Biochemist: The target is UPF0235 protein ENW23_15990 from Verrucomicrobiota.

Target sequence: MARVDGRRTFLERSFQTIATMNPAWLNPSSDFVTISIKVQPRAAQNAVRDTGGPELHVRLTAPPVDNEANVELVRFFAKLLDCPRNSIQIRRGHSSRHKVVEIRGLTPDLIVNRLLANKD

Starting minibinder: DEERIMIIRELIFFFYEAITELRIRIREARKNGASREERRYYIRLYRIAKYNYRRLARMLEEALQ

Predicted complex (target, then binder):
């Protein structure tokens, strides 16, 4: 079978189109970007995991639903995103595992690349 | 309406075709030891496509009631 056909060329263009789309957990605004996350507390180490759903999964070592977890989340994201902590705010879900985090000063592409980077 | 339903079906087909191919590419990338960057690219696209496919499928189901 020939390796070049119209279906394969169409699918490559489809991949390029899909590559321009934001993940379901990321919503840009004119002044900032919000990301929807689900916190998994009491983890062995801080980590980010993209499950493909409407919430980015974030593992934190701190206990859930208290100020320590929120401080650790902001510190962790600031480190991953290489940005000041004051560029990151928890917009909703301060006492919930389901949180909306606001990020200022970074593009959607940069946020996705930095949050999902893995140097294994 | 009929035009909306037709558009939803075209988008479902778009994502379904992409998902099908992406599954193959992910499996082959893992089997062949492709770079982590290449594997992550396909997995990222797969997750976006699958989420949108599921959302569109729900919209179509509701539109056909």
């Amino acid at each position: 079978m020939a390796r070049v056909d119209g279906r394969r060329t169409f699918l490559e263009r489809s991949f390029q189109t899909i590559a321009t789309m934001n993940p379901a957990w990321l919503n840009p605004s004119s002044d900032f970007v919000t990301i929807s996350i689900k916190v998994q507390p009491r983890a062995a180490q801080n980590a980010v995991r993209d499950t493909g759903g409407p919430e980015l999964h974030v593992r934190l070592t701190a206990p859930p639903v208290d100020n320590e977890a929120n401080v650790e989340l902001v510190r962790f994201f600031a480190k991953l995103l290489d940005c000041p902590r004051n560029s990151i705010q928890i917009r909703r879900g301060h006492s919930s595992r389901h949180k909306v985090v606001e990020i200022r000063g970074l593009t959607p592409d940069l946020i996705v690349n930095r949050l999902l980077a893995n140097k294994d | 309406d009929e035009e909306r339903i037709m558009i939803i079906r075209e988008l479902i087909f778009f994502f379904y075709e992409a998902i099908t191919e992406l599954r193959i590419r992910i499996r082959e990338a893992r089997k062949n030891g492709a770079s982590r960057e290449e594997r992550r690219y396909y997995i990222r696209l797969y997750r976006i496509a699958k989420y949108n496919y599921r959302r569109l499928a729900r919209m179509l189901e509701e539109a056909l009631q």

Structural biologist: Every structure and binding effect here is computed, not measured.

Biochemist: The first substitution is Y41W. Binder Tyr41 grazes target Phe15 and Ala19. Is it predicted to weaken or strengthen binding?

Structural biologist: To weaken it. The tryptophan only brushes target Ala19, and binder Arg36 loses its salt bridge to target Asp120. The larger ring may shift the binder while adding no useful packing.

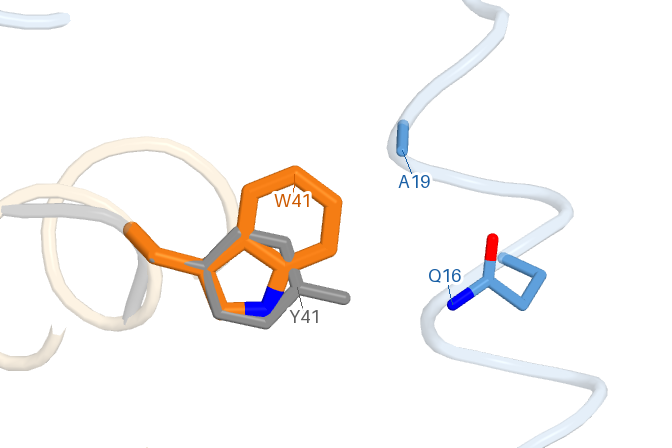
Y41W beside target Gln16 and Ala19, with the old side chain gray, the new one orange and target residues blue. Only one of the repeated predictions is pictured each time, with dashes for its possible hydrogen bonds; the discussion ignores those that don't recur across predictions.

Biochemist: Binder Arg44 skims target Ala19, Met21 and Val112. Will R44Y let the binder engage more strongly?

Structural biologist: No, far less strongly in the model. No reliable pose emerges, so contacts cannot explain why.

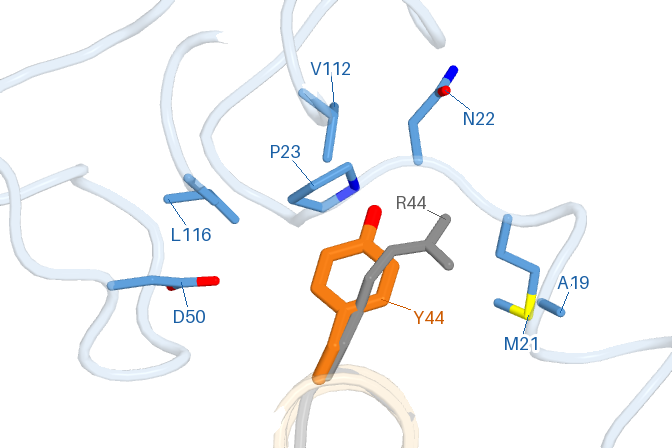
R44Y with target Ala19, Met21 and Val112.

Biochemist: Binder Phe14 rests on target Ser14, Thr17 and Ile18, while binder Ala18 grazes target Phe15 and Ile18. Binder Arg25 meets target Phe15 and pairs with Glu12, near Arg8. How does F14Q+A18F+R25D look?

Structural biologist: Poor: predicted binding deteriorates sharply, with no dependable pose. Aspartate could repel target Glu12, but no substitution can be singled out.

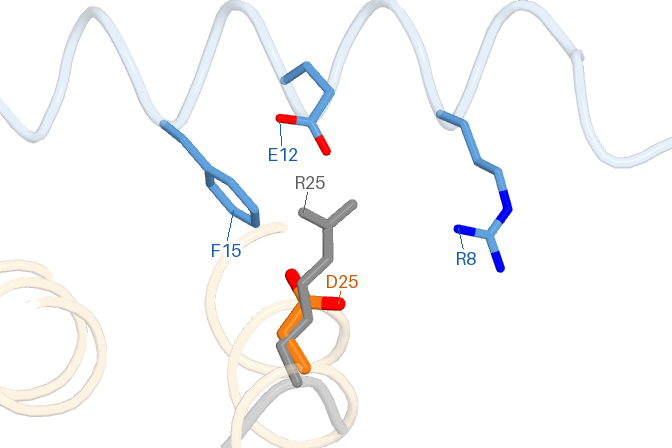
R25D with target Arg8, Glu12 and Phe15.

Biochemist: Next is R44F+R47N+Y51H. Besides Arg44's light contacts, binder Arg47 lies against target Asp50 and Gly52, hydrogen-bonding to Asp50's backbone, and binder Tyr51 against target Ala24 and Pro54. Does this variant bind more tightly?

Structural biologist: Yes, by prediction, and it becomes the baseline. Binder Phe44 meets target Asp109 and Val112, with a backbone hydrogen bond to Asn113. Binder Asn47 also bonds to target Asn113 and touches Val112 and Leu116. Binder His51 nestles against target Pro23 and Gly52, hydrogen-bonding to Asp50 and the Ala24 backbone. Nonpolar packing flanked by polar partners probably helps, though the credit belongs to the set.

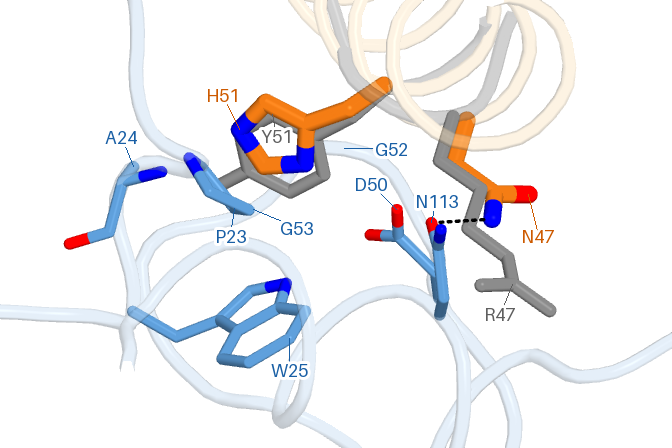
Y51H and R47N with target Pro23, Ala24, Asp50 and Asn113.

Biochemist: Binder Ile43 now leans on target Asn113. Does I43R do anything to binding?

Structural biologist: Not really; it is predicted to be neutral, so the baseline stands. Arginine keeps that contact, and nearby target Lys119 seems to cost little despite the like charge.

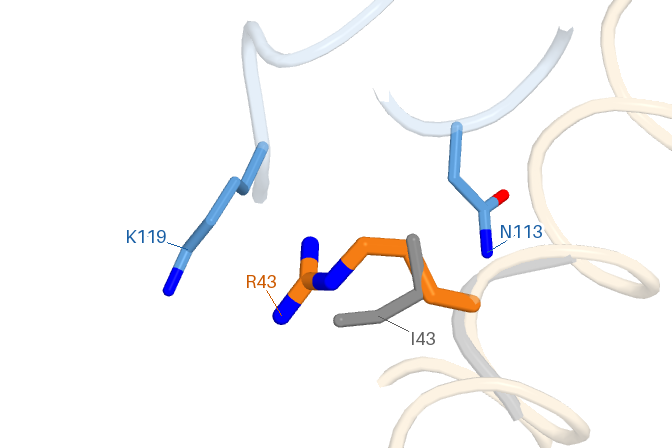
I43R with target Asn113 and Lys119.

Biochemist: Binder Ala49 just reaches target Ile18. Does A49V weaken or strengthen binding?

Structural biologist: It weakens computed binding. Valine presses on target Ile18, but binder Phe14, Phe15 and Arg55 lose contact with target Ile18, Met21 and Gly52, respectively. The extra bulk may wedge them away.

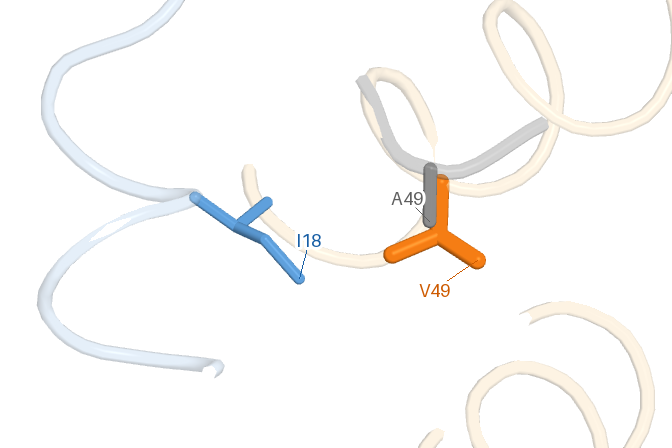
A49V beside target Ile18.

Biochemist: Binder Glu21 touches target Leu11 and Phe15, binder Phe44 sits at target Asp109, Val112 and Asn113, and binder Leu45 covers target Phe15, Ile18 and Ala19. Will E21M+F44L+L45N strengthen engagement?

Structural biologist: No, predicted binding is much weaker, and the placement is uncertain. Losing the ring or putting an amide against a nonpolar patch could each contribute.

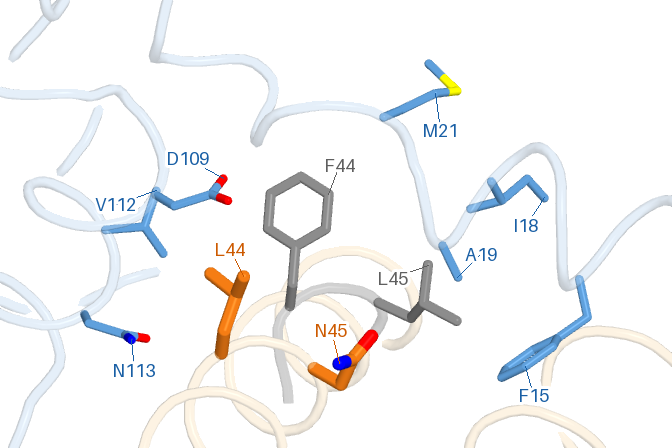
F44L and L45N with target Phe15, Ile18, Ala19 and Val112.

Biochemist: Binder Arg40 touches target Leu110 and makes a backbone hydrogen bond with Asn113, which binder Ile43 also contacts. Binder Ile48 lies across target Ile18, Met21, Asn22 and Pro23. How does R40D+I43R+I48M look?

Structural biologist: Unremarkable, with modelled binding unchanged, so we keep the baseline. Binder Asp40 retains the backbone bond, Arg43 makes only glancing contacts, and Met48 holds target Met21 through Pro23. Methionine plausibly supplies similar nonpolar bulk.

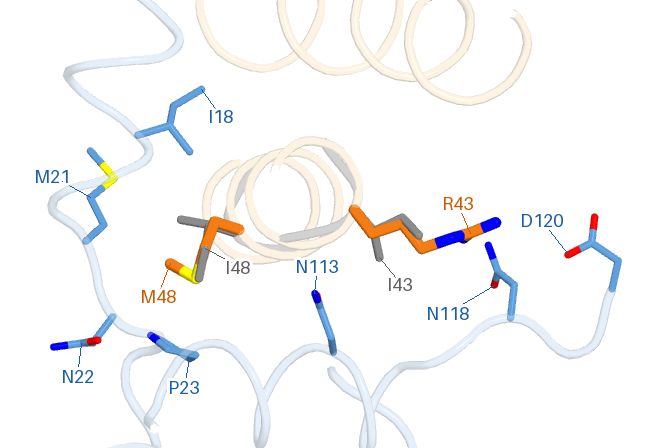
I48M and I43R with target Met21, Pro23 and Asn113.

Biochemist: Binder Lys50 hardly reaches target Asn118. Does the K50R variant bind more tightly?

Structural biologist: No, predicted binding is essentially unchanged. The arginine finds no lasting partner, suggesting a peripheral position. Binder Glu21 gains a salt bridge to target Arg7 without evident benefit.

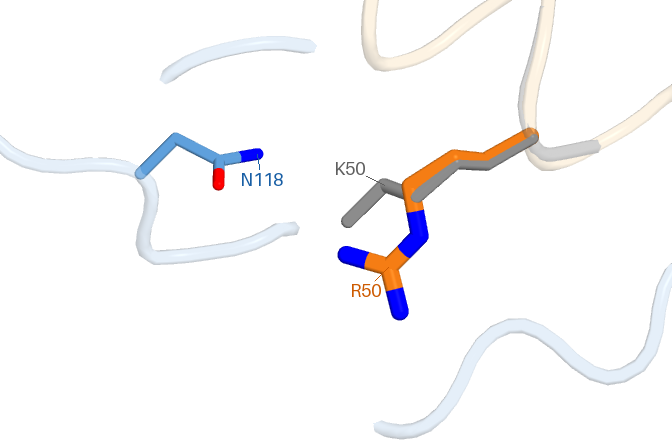
K50R near target Asn118.

Biochemist: Binder Arg25 rests against target Phe15. Does R25W affect binding at all?

Structural biologist: Yes, it greatly weakens it in the model. Tryptophan touches target Arg8 and Phe15, but binder Glu21 loses that Phe15. A rigid ring may crowd its neighbor, and it cannot complement target Glu12's charge.

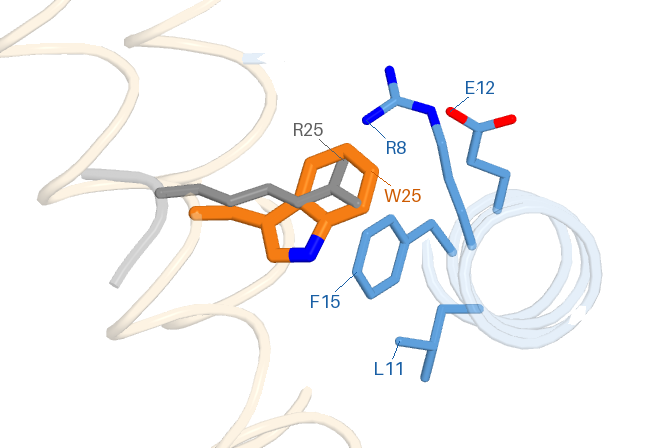
R25W with target Arg8, Leu11, Glu12 and Phe15.

Biochemist: Binder Phe14 contacts target Ser14 and Ile18, while binder Arg25 and Leu45 share target Phe15. Does F14A+R25K+L45F weaken or strengthen binding?

Structural biologist: The prediction is far weaker, without a trustworthy pose. Removing one ring may cost packing and adding another may cause crowding, but the effects are inseparable.

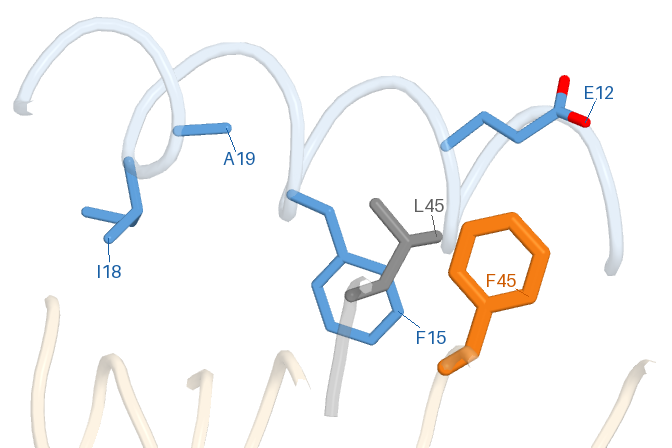
L45F with target Glu12, Phe15, Ile18 and Ala19.

Biochemist: Binder Tyr41 skims target Phe15, Gln16 and Ala19, and binder Leu45 and Ala49 both reach target Ile18. Will Y41A+L45F+A49P improve engagement?

Structural biologist: No, computed binding falls steeply, and no convincing complex forms. Proline could disrupt the binder's second helix, though the other substitutions may hurt too.

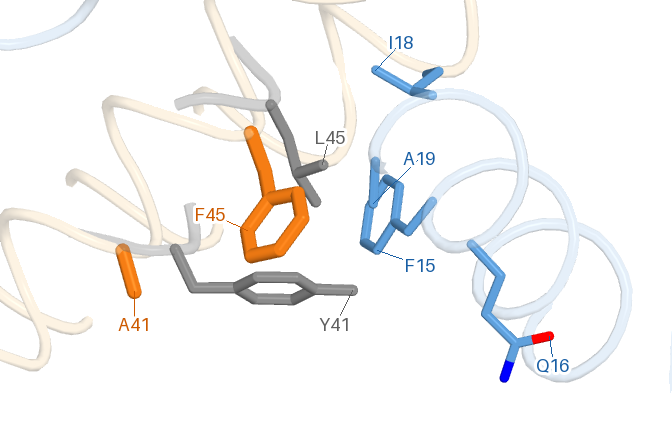
L45F and Y41A with target Phe15, Gln16, Ile18 and Ala19.

Biochemist: Binder Leu45 still covers target Phe15, Ile18 and Ala19. How does L45A look?

Structural biologist: Promising: predicted binding improves, and this becomes the baseline. Alanine only brushes target Phe15 and Ile18, but binder Tyr41 now settles onto target Phe15 and Ala19 and hydrogen-bonds to the Gln16 backbone. Binder Phe15 does lose target Met21. The smaller side chain probably lets the helices seat better, consistent with the poor showing of both Phe45 variants.

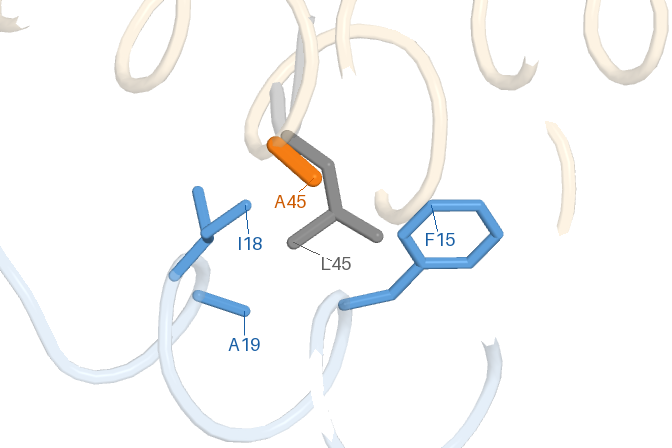
L45A with target Phe15, Ile18 and Ala19.

Biochemist: Binder Asn52 makes slight contact with target Met21. Does the N52H variant bind more tightly than that baseline?

Structural biologist: Yes, it is predicted to, and we carry it forward. Histidine lies against target Met21 and hydrogen-bonds to the Asn22 backbone, while binder Phe15 regains target Met21. A polar ring seems to suit a loop offering both nonpolar surface and free backbone groups.

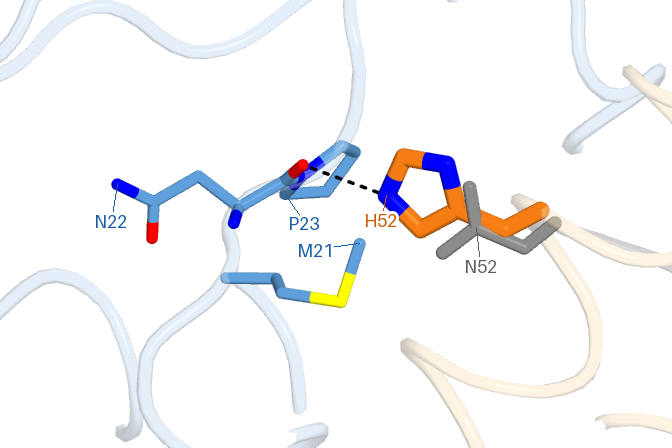
N52H with target Met21, Asn22 and Pro23.

Biochemist: Binder Ile48 spans target Ile18 and Met21 through Pro23. Does I48K change anything?

Structural biologist: Yes, modelled binding weakens greatly, even though lysine forms a salt bridge with target Asp109 and bonds to the Ala19 backbone. It gives up target Asn22 and Pro23, binder Arg40 loses target Leu110 and Asn113, and binder Tyr41 loses target Ala19. Burying a charge probably costs more than the pairing returns, whereas uncharged methionine is tolerated in combination.

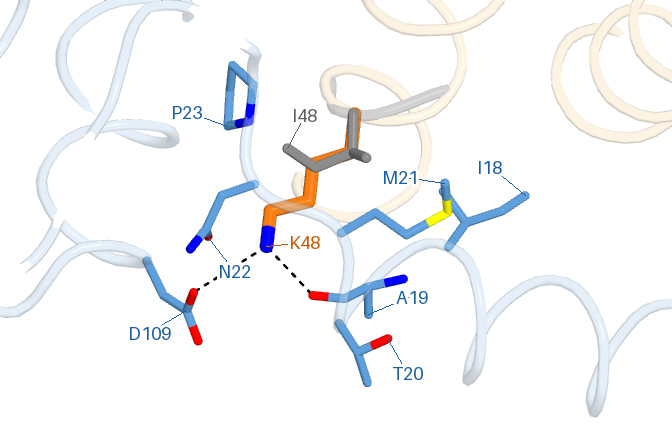
I48K with target Ile18, Ala19, Met21 and Asp109.

Biochemist: Binder Ala18 grazes target Phe15 and Ile18, binder Phe44 meets target Ala19, Asp109, Val112 and Asn113, and binder His51 bonds to target Ala24 and Asp50. Does A18L+F44T+H51T weaken or strengthen binding?

Structural biologist: It is predicted to weaken it severely, leaving the pose unresolved. Threonines may be too short to replace those rings, although the leucine could also interfere.

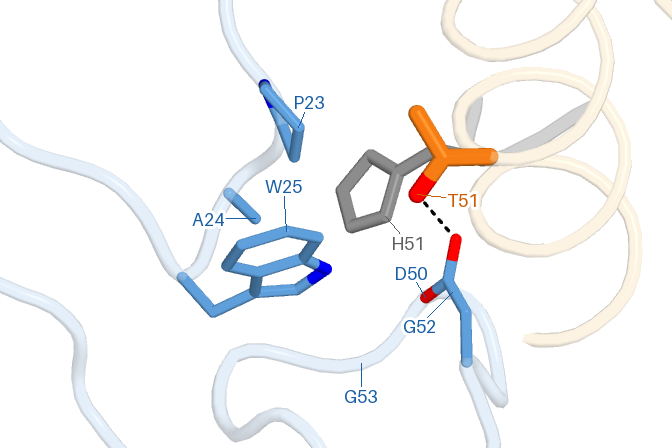
H51T with target Pro23, Ala24, Asp50 and Gly52.

Biochemist: Binder Ile43 remains against target Asn113. Will I43Y make engagement stronger?

Structural biologist: No, about as strong by prediction. Tyrosine only skims target Asn113, and a new hydrogen bond from binder Arg40 to target Thr107 brings no clear gain.

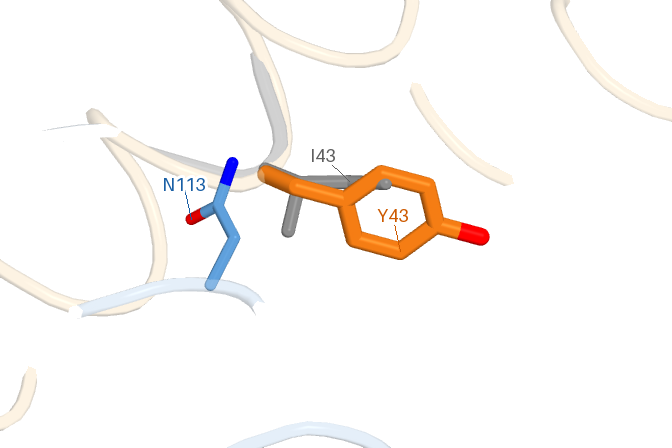
I43Y beside target Asn113.

Biochemist: And how does I43M look, replacing that same isoleucine at target Asn113?

Structural biologist: Computed binding holds steady, and Ile43 stays. Methionine preserves the contact. With arginine and tyrosine also neutral, this looks like a permissive edge position.

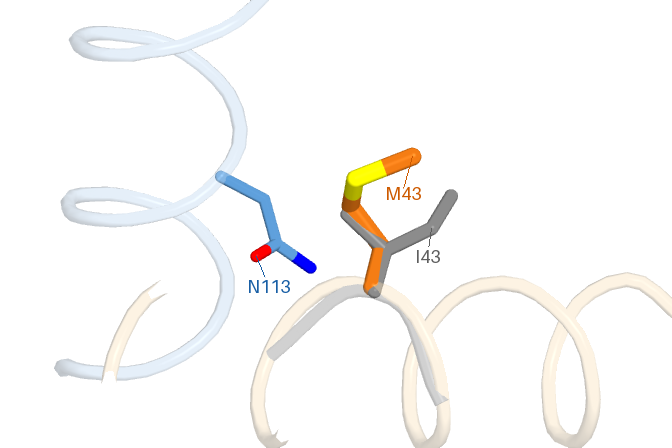
I43M beside target Asn113.

Biochemist: Binder Phe14 rests on target Ser14 and Ile18. Does the F14T variant bind more tightly?

Structural biologist: No, predicted binding is weaker. Threonine keeps no stable target contact, presumably because it lacks the ring's reach.

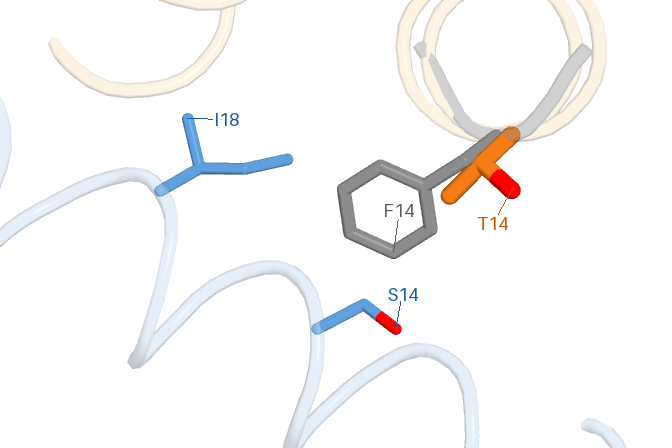
F14T with target Ser14 and Ile18.

Biochemist: Which design is best overall?

Structural biologist: The one carrying R44F+L45A+R47N+Y51H+N52H. Its predicted binding is far better than the starting design's, and its interface is modelled with confidence.

Final sequence: DEERIMIIRELIFFFYEAITELRIRIREARKNGASREERRYYIFAYNIAKHHYRRLARMLEEALQ

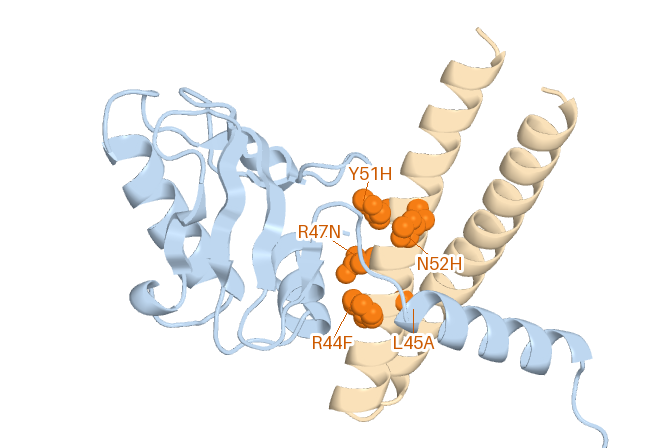
The final complex, with the target pale blue, the binder pale orange and side chains differing from the start as orange spheres.

Biochemist: So what does this target want from a binder?

Structural biologist: The predictions favor close nonpolar packing around target Phe15, Ile18, Ala19 and Met21. On the binder, that means rings at Phe14, Phe15 and Tyr41, an uncharged, hydrophobic residue at 48, and small alanines at 45 and 49. Binder Glu21 and Arg25 border target Phe15, with the arginine pairing to target Glu12.

They also favor polar rings facing the target's loops: binder His52 at target Met21 and Asn22, and binder His51 at target Ala24 and Asp50. Binder Phe44 and Asn47 engage the target helix bearing Val112 and Asn113, though their benefit, like that of His51, appears only as part of a set.

Binder position 43 tolerates varied side chains, and 50 accepts lysine or arginine. The predictions argue against tryptophan at binder positions 25 or 41, added bulk at 45 or 49, lysine at 48 and a small residue at 14. Tyrosine at 44 also fares badly, at least in the starting design.